Biochemist: The surface our nanobody covers on this capsid protein is made of helices and neighbouring loops.

The target sequence is: MYDPDTFIPYVWQHMPPEIQRPEAVTVDGRGGVTLDTYRRLATYAFAQAEQHLNVRFGLSLPDTVEDGSTLQFALSQLVAAYVLRRFSAYQALVKDMFANAYATLDEWAKQTLLEADMIAAPAFVEEEFDARFPEL

The starting nanobody is: DVQLVESGGGLVQPGGSLRLSCAASGDIKNLLDAGWYRQAPGKQRELVATINILGSTEYADSVKGRFTISRDNAKNTVYLQMNSLRPEDTAVYYCNAVILGSRGRLGDYWGQGTLVTVSS

This is the structural model for those sequences.
């Protein structure tokens, strides 16, 4: 699974500005979460994302995630939601972050499967897409 | 890198059955779309059957009701059960798969083919 520490810059793009990065936090709840707590929450978030993709799409996460990708955005926002959920003042924002993170994860999956389906039809090179994925 | 290896081809009488297998090995995170194609001598390669990661299938009209594509994701293997074989089914059968590798990149792969001959 992914190294949580490499995600910190991307996770914090989703965070309210007053929430400190975990490297600067020595005790959970004093403006953020400790690095140990962050790592546990991120690891849990990645496992939840993979379970979601597996159940809905049969997909497993790749071992690496491209910088700037839809997948990086979705995973980073999901981690951010789990971190921010520990702070009661952000309940409405957290709900929206979970919803958007899962919607973005679904979009990555649908685009991946659609692209694969387009490649798998070598006798067809055309504008019309295969009907095998009508909901995608 | 990924390899697809077909097996199960051979000589069979009209009305007979064969089961083709296509085993994928190498850098495979997800076996996505897979299919069987065939090429008879002097003809263009044509689609026979496809199957996606969710198990949805499509068939060429010429094989519907006689051929069944299936997959075993645990073994990274795709199958083609061919029943009620006819002389016009004689061809080299090729496995194709679109695979998501460990780095999140899609690749399109082909096997070397297996010969199916339907003859009295």
């Amino acid at each position: 699974m992914y190294d949580p520490d490499t995600f910190i810059p991307y996770v914090w793009q989703h965070m309210p500005p007053e929430i400190q990065r975990p490297e600067a936090v020595t005790v959970d709840g004093r403006g953020g979460v400790t690095l140990d707590t962050y790592r546990r929450l991120a690891t849990y978030a990645f496992a939840q994302a993979e379970q979601h993709l597996n159940v809905r799409f049969g997909l497993s996460l790749p071992d690496t995630v491209e910088d700037g990708s839809t997948l990086q955005f979705a995973l980073s926002q999901l981690v951010a939601a789990y971190v921010l959920r520990r702070f009661s003042a952000y309940q409405a924002l957290v709900k929206d972050m979970f919803a958007n993170a899962y919607a973005t994860l679904d979009e990555w999956a649908k685009q991946t499967l659609l692209e694969a389906d387009m490649i798998a039809a070598p006798a067809f090179v055309e504008e019309e897409f295969d009907a095998r994925f009508p909901e995608l | 890198d990924v390899q697809l290896v077909e097996s199960g081809g051979g000589l069979v009488q009209p009305g007979g059955s064969l089961r083709l297998s296509c085993a994928a090995s190498g850098d495979i995170k997800n076996l996505l779309d897979a299919g069987w194609y065939r090429q008879a001598p002097g003809k263009q390669r044509e689609l026979v059957a496809t199957i996606n990661i969710l198990g949805s299938t499509e068939y060429a009209d010429s094989v519907k009701g006689r051929f069944t594509i299936s997959r075993d994701n645990a073994k990274n293997t795709v199958y083609l059960q061919m029943n009620s074989l006819r002389p016009e089914d004689t061809a080299v059968y090729y496995c194709n798969a679109v695979i998501l590798g460990s780095r999140g990149r899609l690749g399109d792969y082909w096997g070397q083919g297996t010969l199916v001959t339907v003859s009295s």

How should I read the trials?

Structural biologist: Every structure and binding outcome here is a computed prediction, not a measurement. Each trial is compared with the working design, the best so far. Numbering is sequential along each chain, not an antibody scheme.

Biochemist: Rate N52R in the binder's CDR2: does it help, hurt or do nothing?

Structural biologist: It is predicted to help. N52 has no stable partner, whereas arginine forms a salt bridge with target D117, and the pose shifts. Its length and positive charge probably let it engage an acid that asparagine misses. R52 enters the working design.

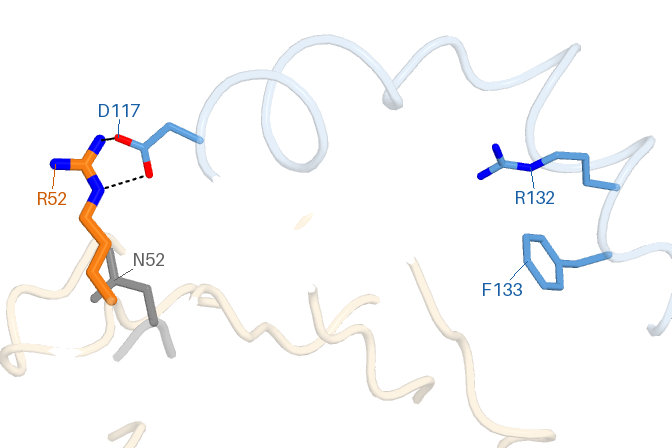
N52R near target D117, R132 and F133, with the old side chain gray, the new one orange and target residues blue. Only one of the repeated predictions is pictured each time, with dashes for its possible hydrogen bonds; only those that persist from model to model count as bonds in the text.

Biochemist: Is L32N in CDR1 a gain or a loss for binding?

Structural biologist: A large predicted loss. L32 rests against A116 on a target helix, and with asparagine the binder cannot be placed reliably. A polar amide seems a poor partner for that nonpolar spot, so L32 stays.

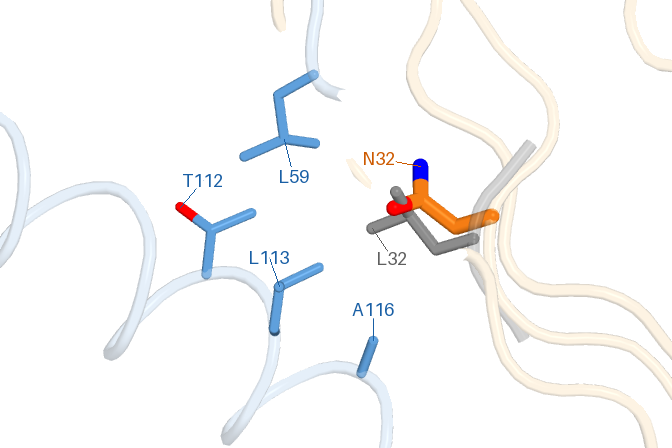
L32N laid onto the earlier pose, with target L59, T112, L113 and A116.

Biochemist: Does N30H, also in CDR1, weaken binding?

Structural biologist: Yes, severely, in the prediction. N30 touches target L59 and hydrogen-bonds to the backbone of target S60. The variant has no dependable pose, perhaps because the bulkier ring cannot reproduce that bond's geometry. We keep N30.

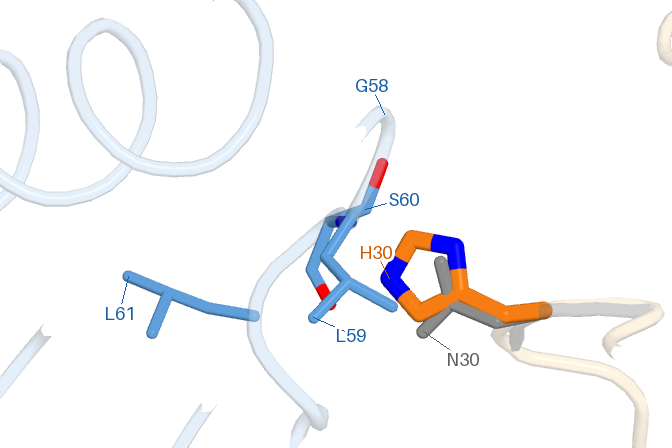
N30H laid onto the earlier pose, with target G58, L59, S60 and L61.

Biochemist: Is K29F, next door, deleterious?

Structural biologist: Yes, it is predicted to be highly deleterious. K29 lies against target P62 and forms a salt bridge with target D63. Phenylalanine cannot supply that charge, which may be why no convincing complex emerges. K29 remains.

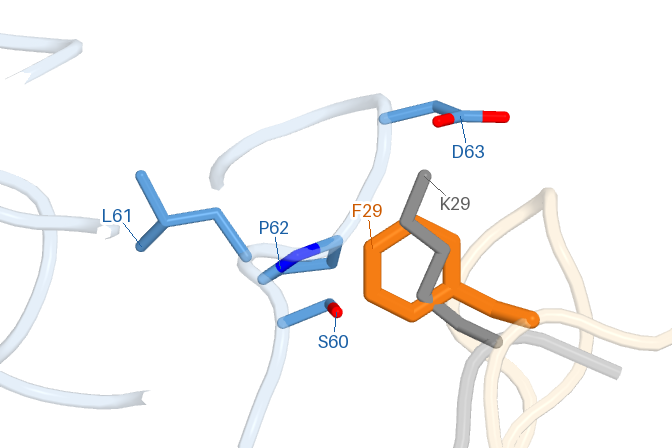
K29F laid onto the earlier pose, with target S60, L61, P62 and D63.

Biochemist: Any binding benefit from G101P in CDR3?

Structural biologist: None; it is a major predicted liability. G101 only grazes target P62, so contacts hardly explain why the pose becomes uncertain. Proline may forbid a backbone shape the binder's loop needs. Glycine stays.

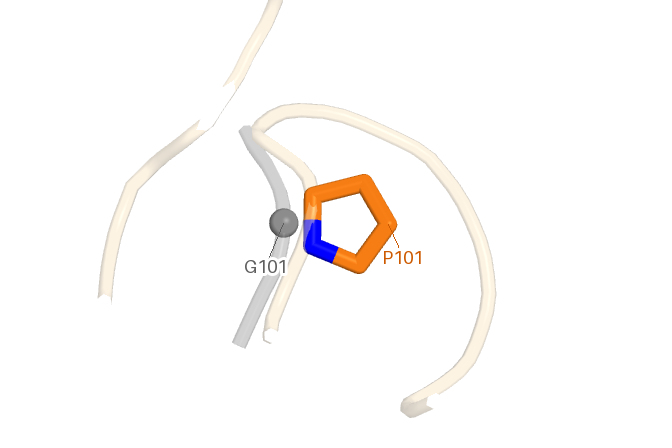
G101P, with no target residue close enough to be drawn.

Biochemist: How do you rate V98I in CDR3?

Structural biologist: It helps, by the prediction. Both side chains meet target A116, I119 and A120, but the extra carbon may fill this nonpolar patch better. The pose shifts: binder L32 reaches target L113, binder R45 reaches target A123, and binder D33 loses its hydrogen bond to the backbone of target D117. I98 is carried forward.

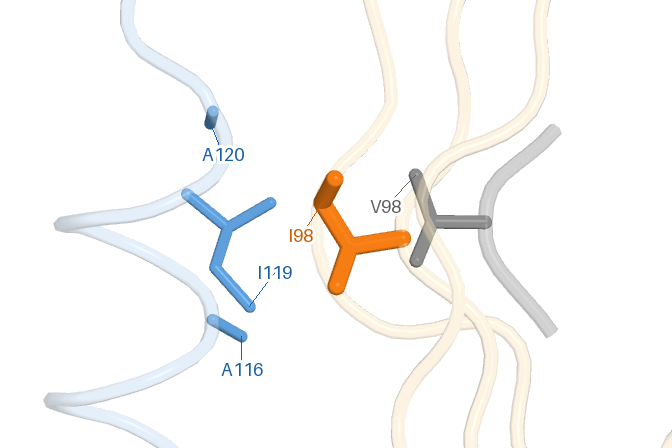
V98I with target A116, I119 and A120.

Biochemist: Is D108N in CDR3 a gain or a loss?

Structural biologist: Seemingly neither; a predicted wash. Either residue leans on target I119, suggesting the charge matters little. Binder L47 replaces R45 against target A123, and binder L100 leaves target W108. The working design keeps D108.

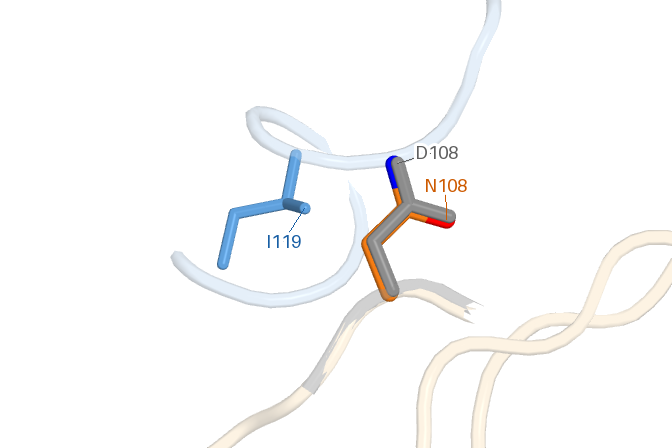
D108N with target I119, the old binder laid onto the new pose.

Biochemist: Does D33I in CDR1 weaken binding?

Structural biologist: No, it strengthens predicted binding. D33 contacts target A116, D117 and A120, putting two negative charges close together. Isoleucine keeps the A116 and D117 contacts without that repulsion, the likely source of the gain. Binder L100 picks up target T112, while binder L32 and I53 lose target L113 and binder R45 loses target A123. I33 joins the working design.

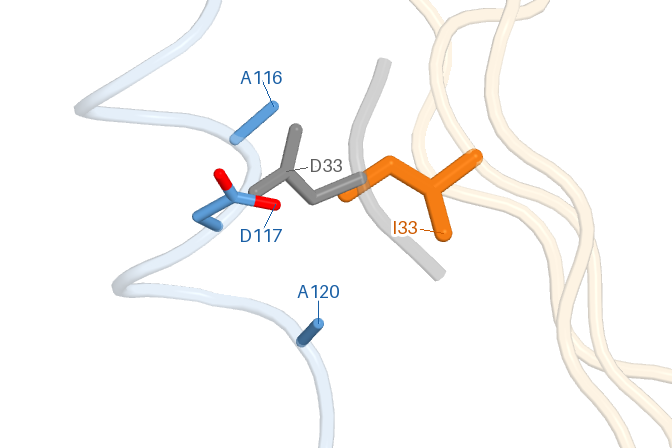
D33I with target A116, D117 and A120.

Biochemist: Is R52P deleterious to binding?

Structural biologist: Yes, as modelled. The salt bridge to target D117 disappears, and proline makes no lasting contact. Like the original asparagine, it offers the acid no positive partner, supporting the idea that the charge pair matters. R52 stays.

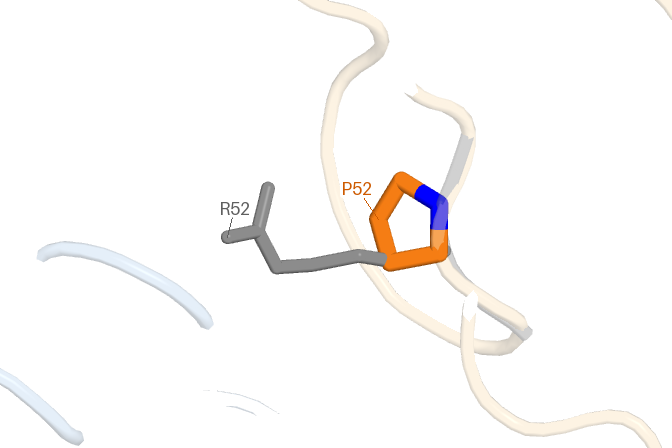
R52P, the old binder laid onto the new pose, with no target residue close enough to be drawn.

Biochemist: Any benefit from G104P in CDR3?

Structural biologist: No predicted benefit, and no harm. Glycine brushes target P62, while proline sits against it in a shifted pose. That may be offset elsewhere: binder R105 loses its salt bridge with target E66, and binder L100 loses target T112. We retain G104.

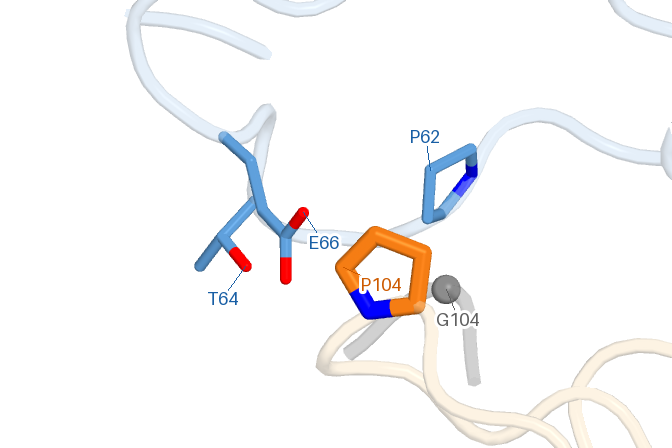
G104P with target P62, T64 and E66.

Biochemist: Rate L32Q: helpful, harmful or neutral?

Structural biologist: Very harmful, in the prediction. Leucine's contact with target A116 gives way to an uncertain pose. Both a shorter and a longer amide fare badly, so this position probably needs nonpolar character. L32 is kept.

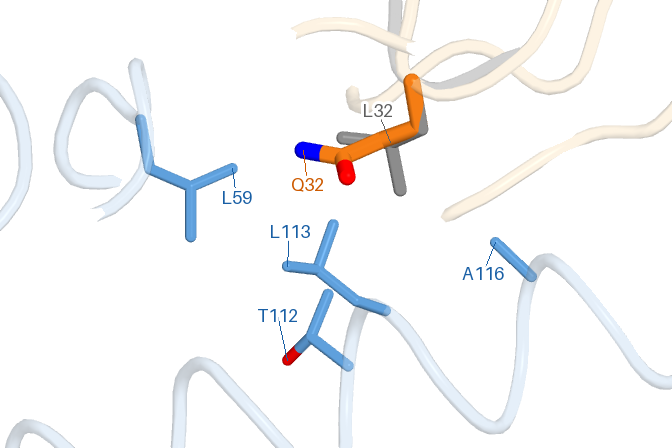
L32Q laid onto the earlier pose, with target L59, T112, L113 and A116.

Biochemist: In your view, is I53F in CDR2 a gain or a loss?

Structural biologist: A large computed loss. Isoleucine sits against target G58, whereas phenylalanine meets target L113 instead. Binder N30 gains a hydrogen bond to the backbone of target G58 and binder L106 reaches target A116, but binder L100 loses target W108. The ring may fit poorly, though these contacts do not explain so large a drop. I53 stays.

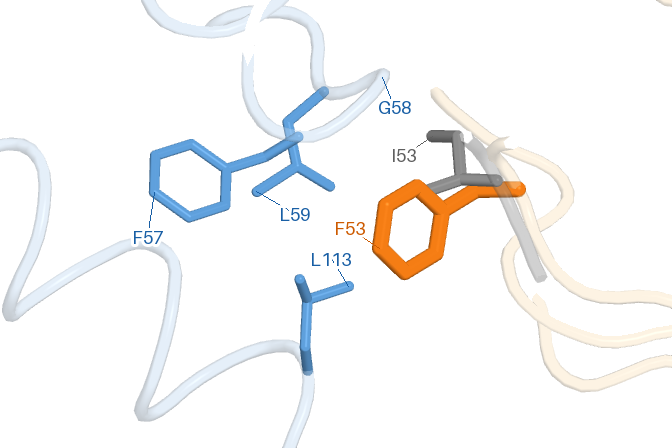
I53F with target F57, G58, L59 and L113.

Biochemist: Does I33V weaken binding?

Structural biologist: No, predicted binding looks unaffected. Valine keeps target A116 and trades target D117 for A120. Either branched, uncharged side chain appears to avoid aspartate's repulsion. I33 remains.

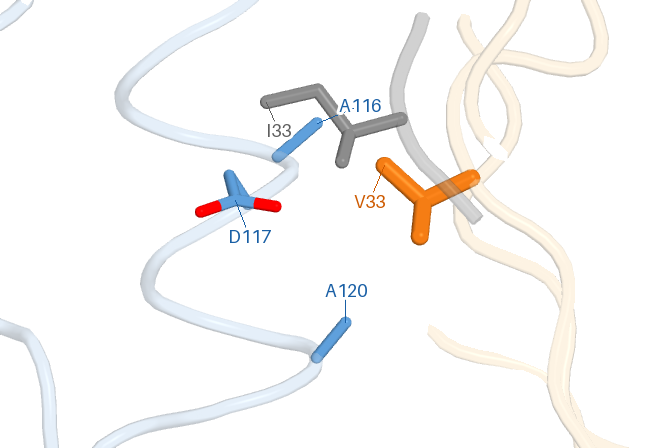
I33V with target A116, D117 and A120.

Biochemist: Is L106V in CDR3 deleterious?

Structural biologist: No, it is predicted to be neutral. Leucine spans target E115 and I119, while the shorter valine reaches only E115, so this residue's I119 contact seems dispensable. We keep L106.

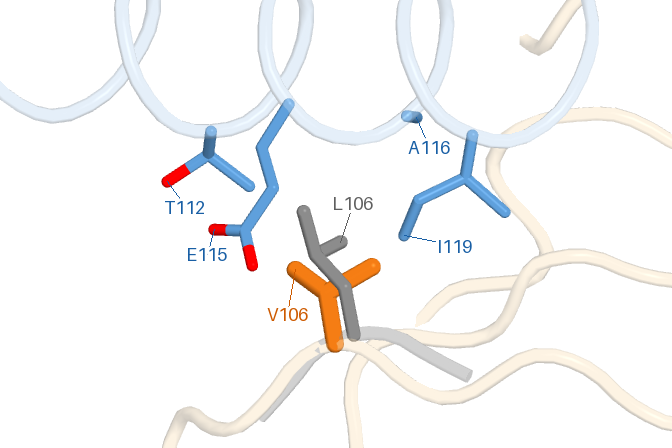
L106V with target T112, E115, A116 and I119.

Biochemist: Any binding benefit from L106Y?

Structural biologist: None; it is a predicted liability. Tyrosine keeps both of leucine's contacts and adds a hydrogen bond to target E115. The pose shifts, with binder L32 replacing L100 against target T112 and binder R52 settling against target D117 and F133. The contacts give no clear cause, though accommodating the ring may be costly. L106 stays.

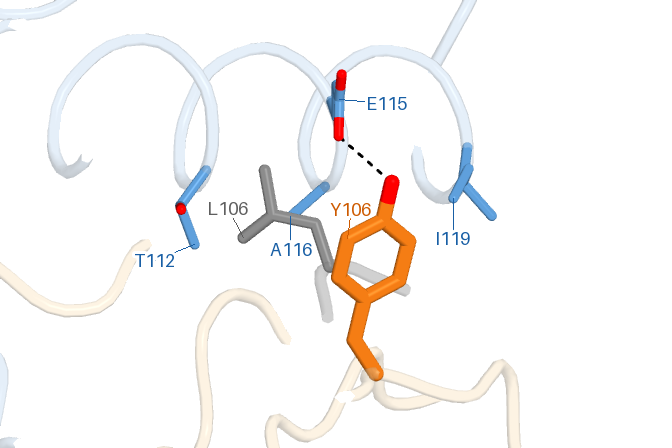
L106Y with target T112, E115, A116 and I119.

Biochemist: How would you rate I53Y?

Structural biologist: It hurts predicted binding. Like phenylalanine, tyrosine exchanges target G58 for L113. In the shifted pose, binder L32 gains target L113 and binder L106 gains target A116, while binder L100 again loses target W108. This corner seems to suit isoleucine better than an aromatic ring, and I53 stays.

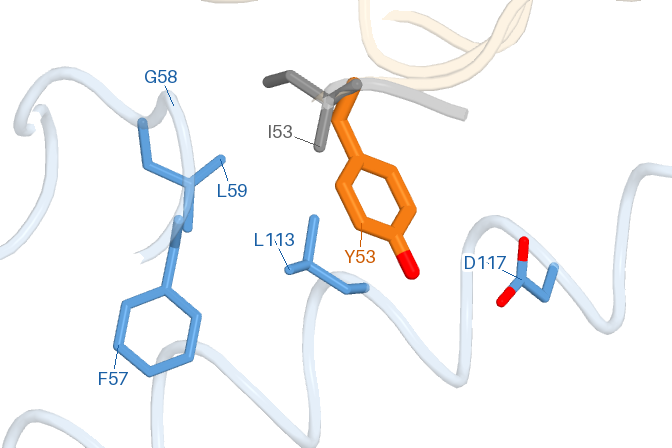
I53Y with target F57, G58, L59, L113 and D117.

Biochemist: Which design is best overall?

Structural biologist: D33I/N52R/V98I, which is predicted to bind far better than the start and has a confidently modelled interface.

Its sequence is: DVQLVESGGGLVQPGGSLRLSCAASGDIKNLLIAGWYRQAPGKQRELVATIRILGSTEYADSVKGRFTISRDNAKNTVYLQMNSLRPEDTAVYYCNAIILGSRGRLGDYWGQGTLVTVSS

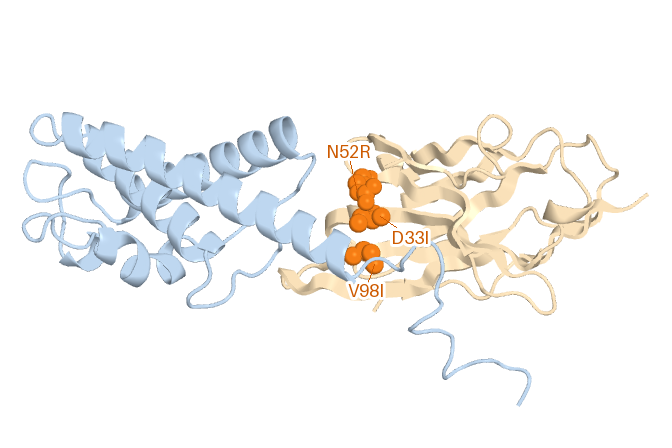
The whole final complex, with the target pale blue, the binder pale orange and the D33I/N52R/V98I side chains as orange spheres.

Biochemist: So what does this target want from a binder?

Structural biologist: The predictions favor aliphatic side chains against the target helix bearing A116, I119 and A120: leucine at binder position 32, isoleucine at 98, and isoleucine or valine at 33. Target D117 is best served by arginine at binder position 52 and no acid at 33.

Along the target loop from G58 to D63, they favor binder I53 for packing, N30 for a hydrogen bond to the backbone, and K29 for a salt bridge. Binder S102 also pairs with the target backbone at D63 and T64, and framework residues contact the target loop from A121 to F129, though no trial tests those positions.

The binder tolerates G104P, L106V and D108N individually, without predicted gain. The predictions disfavor amides at 32, histidine at 30, phenylalanine at 29, proline at 52 or 101, and the aromatic rings tried at 53 and 106, even when a new hydrogen bond comes with them.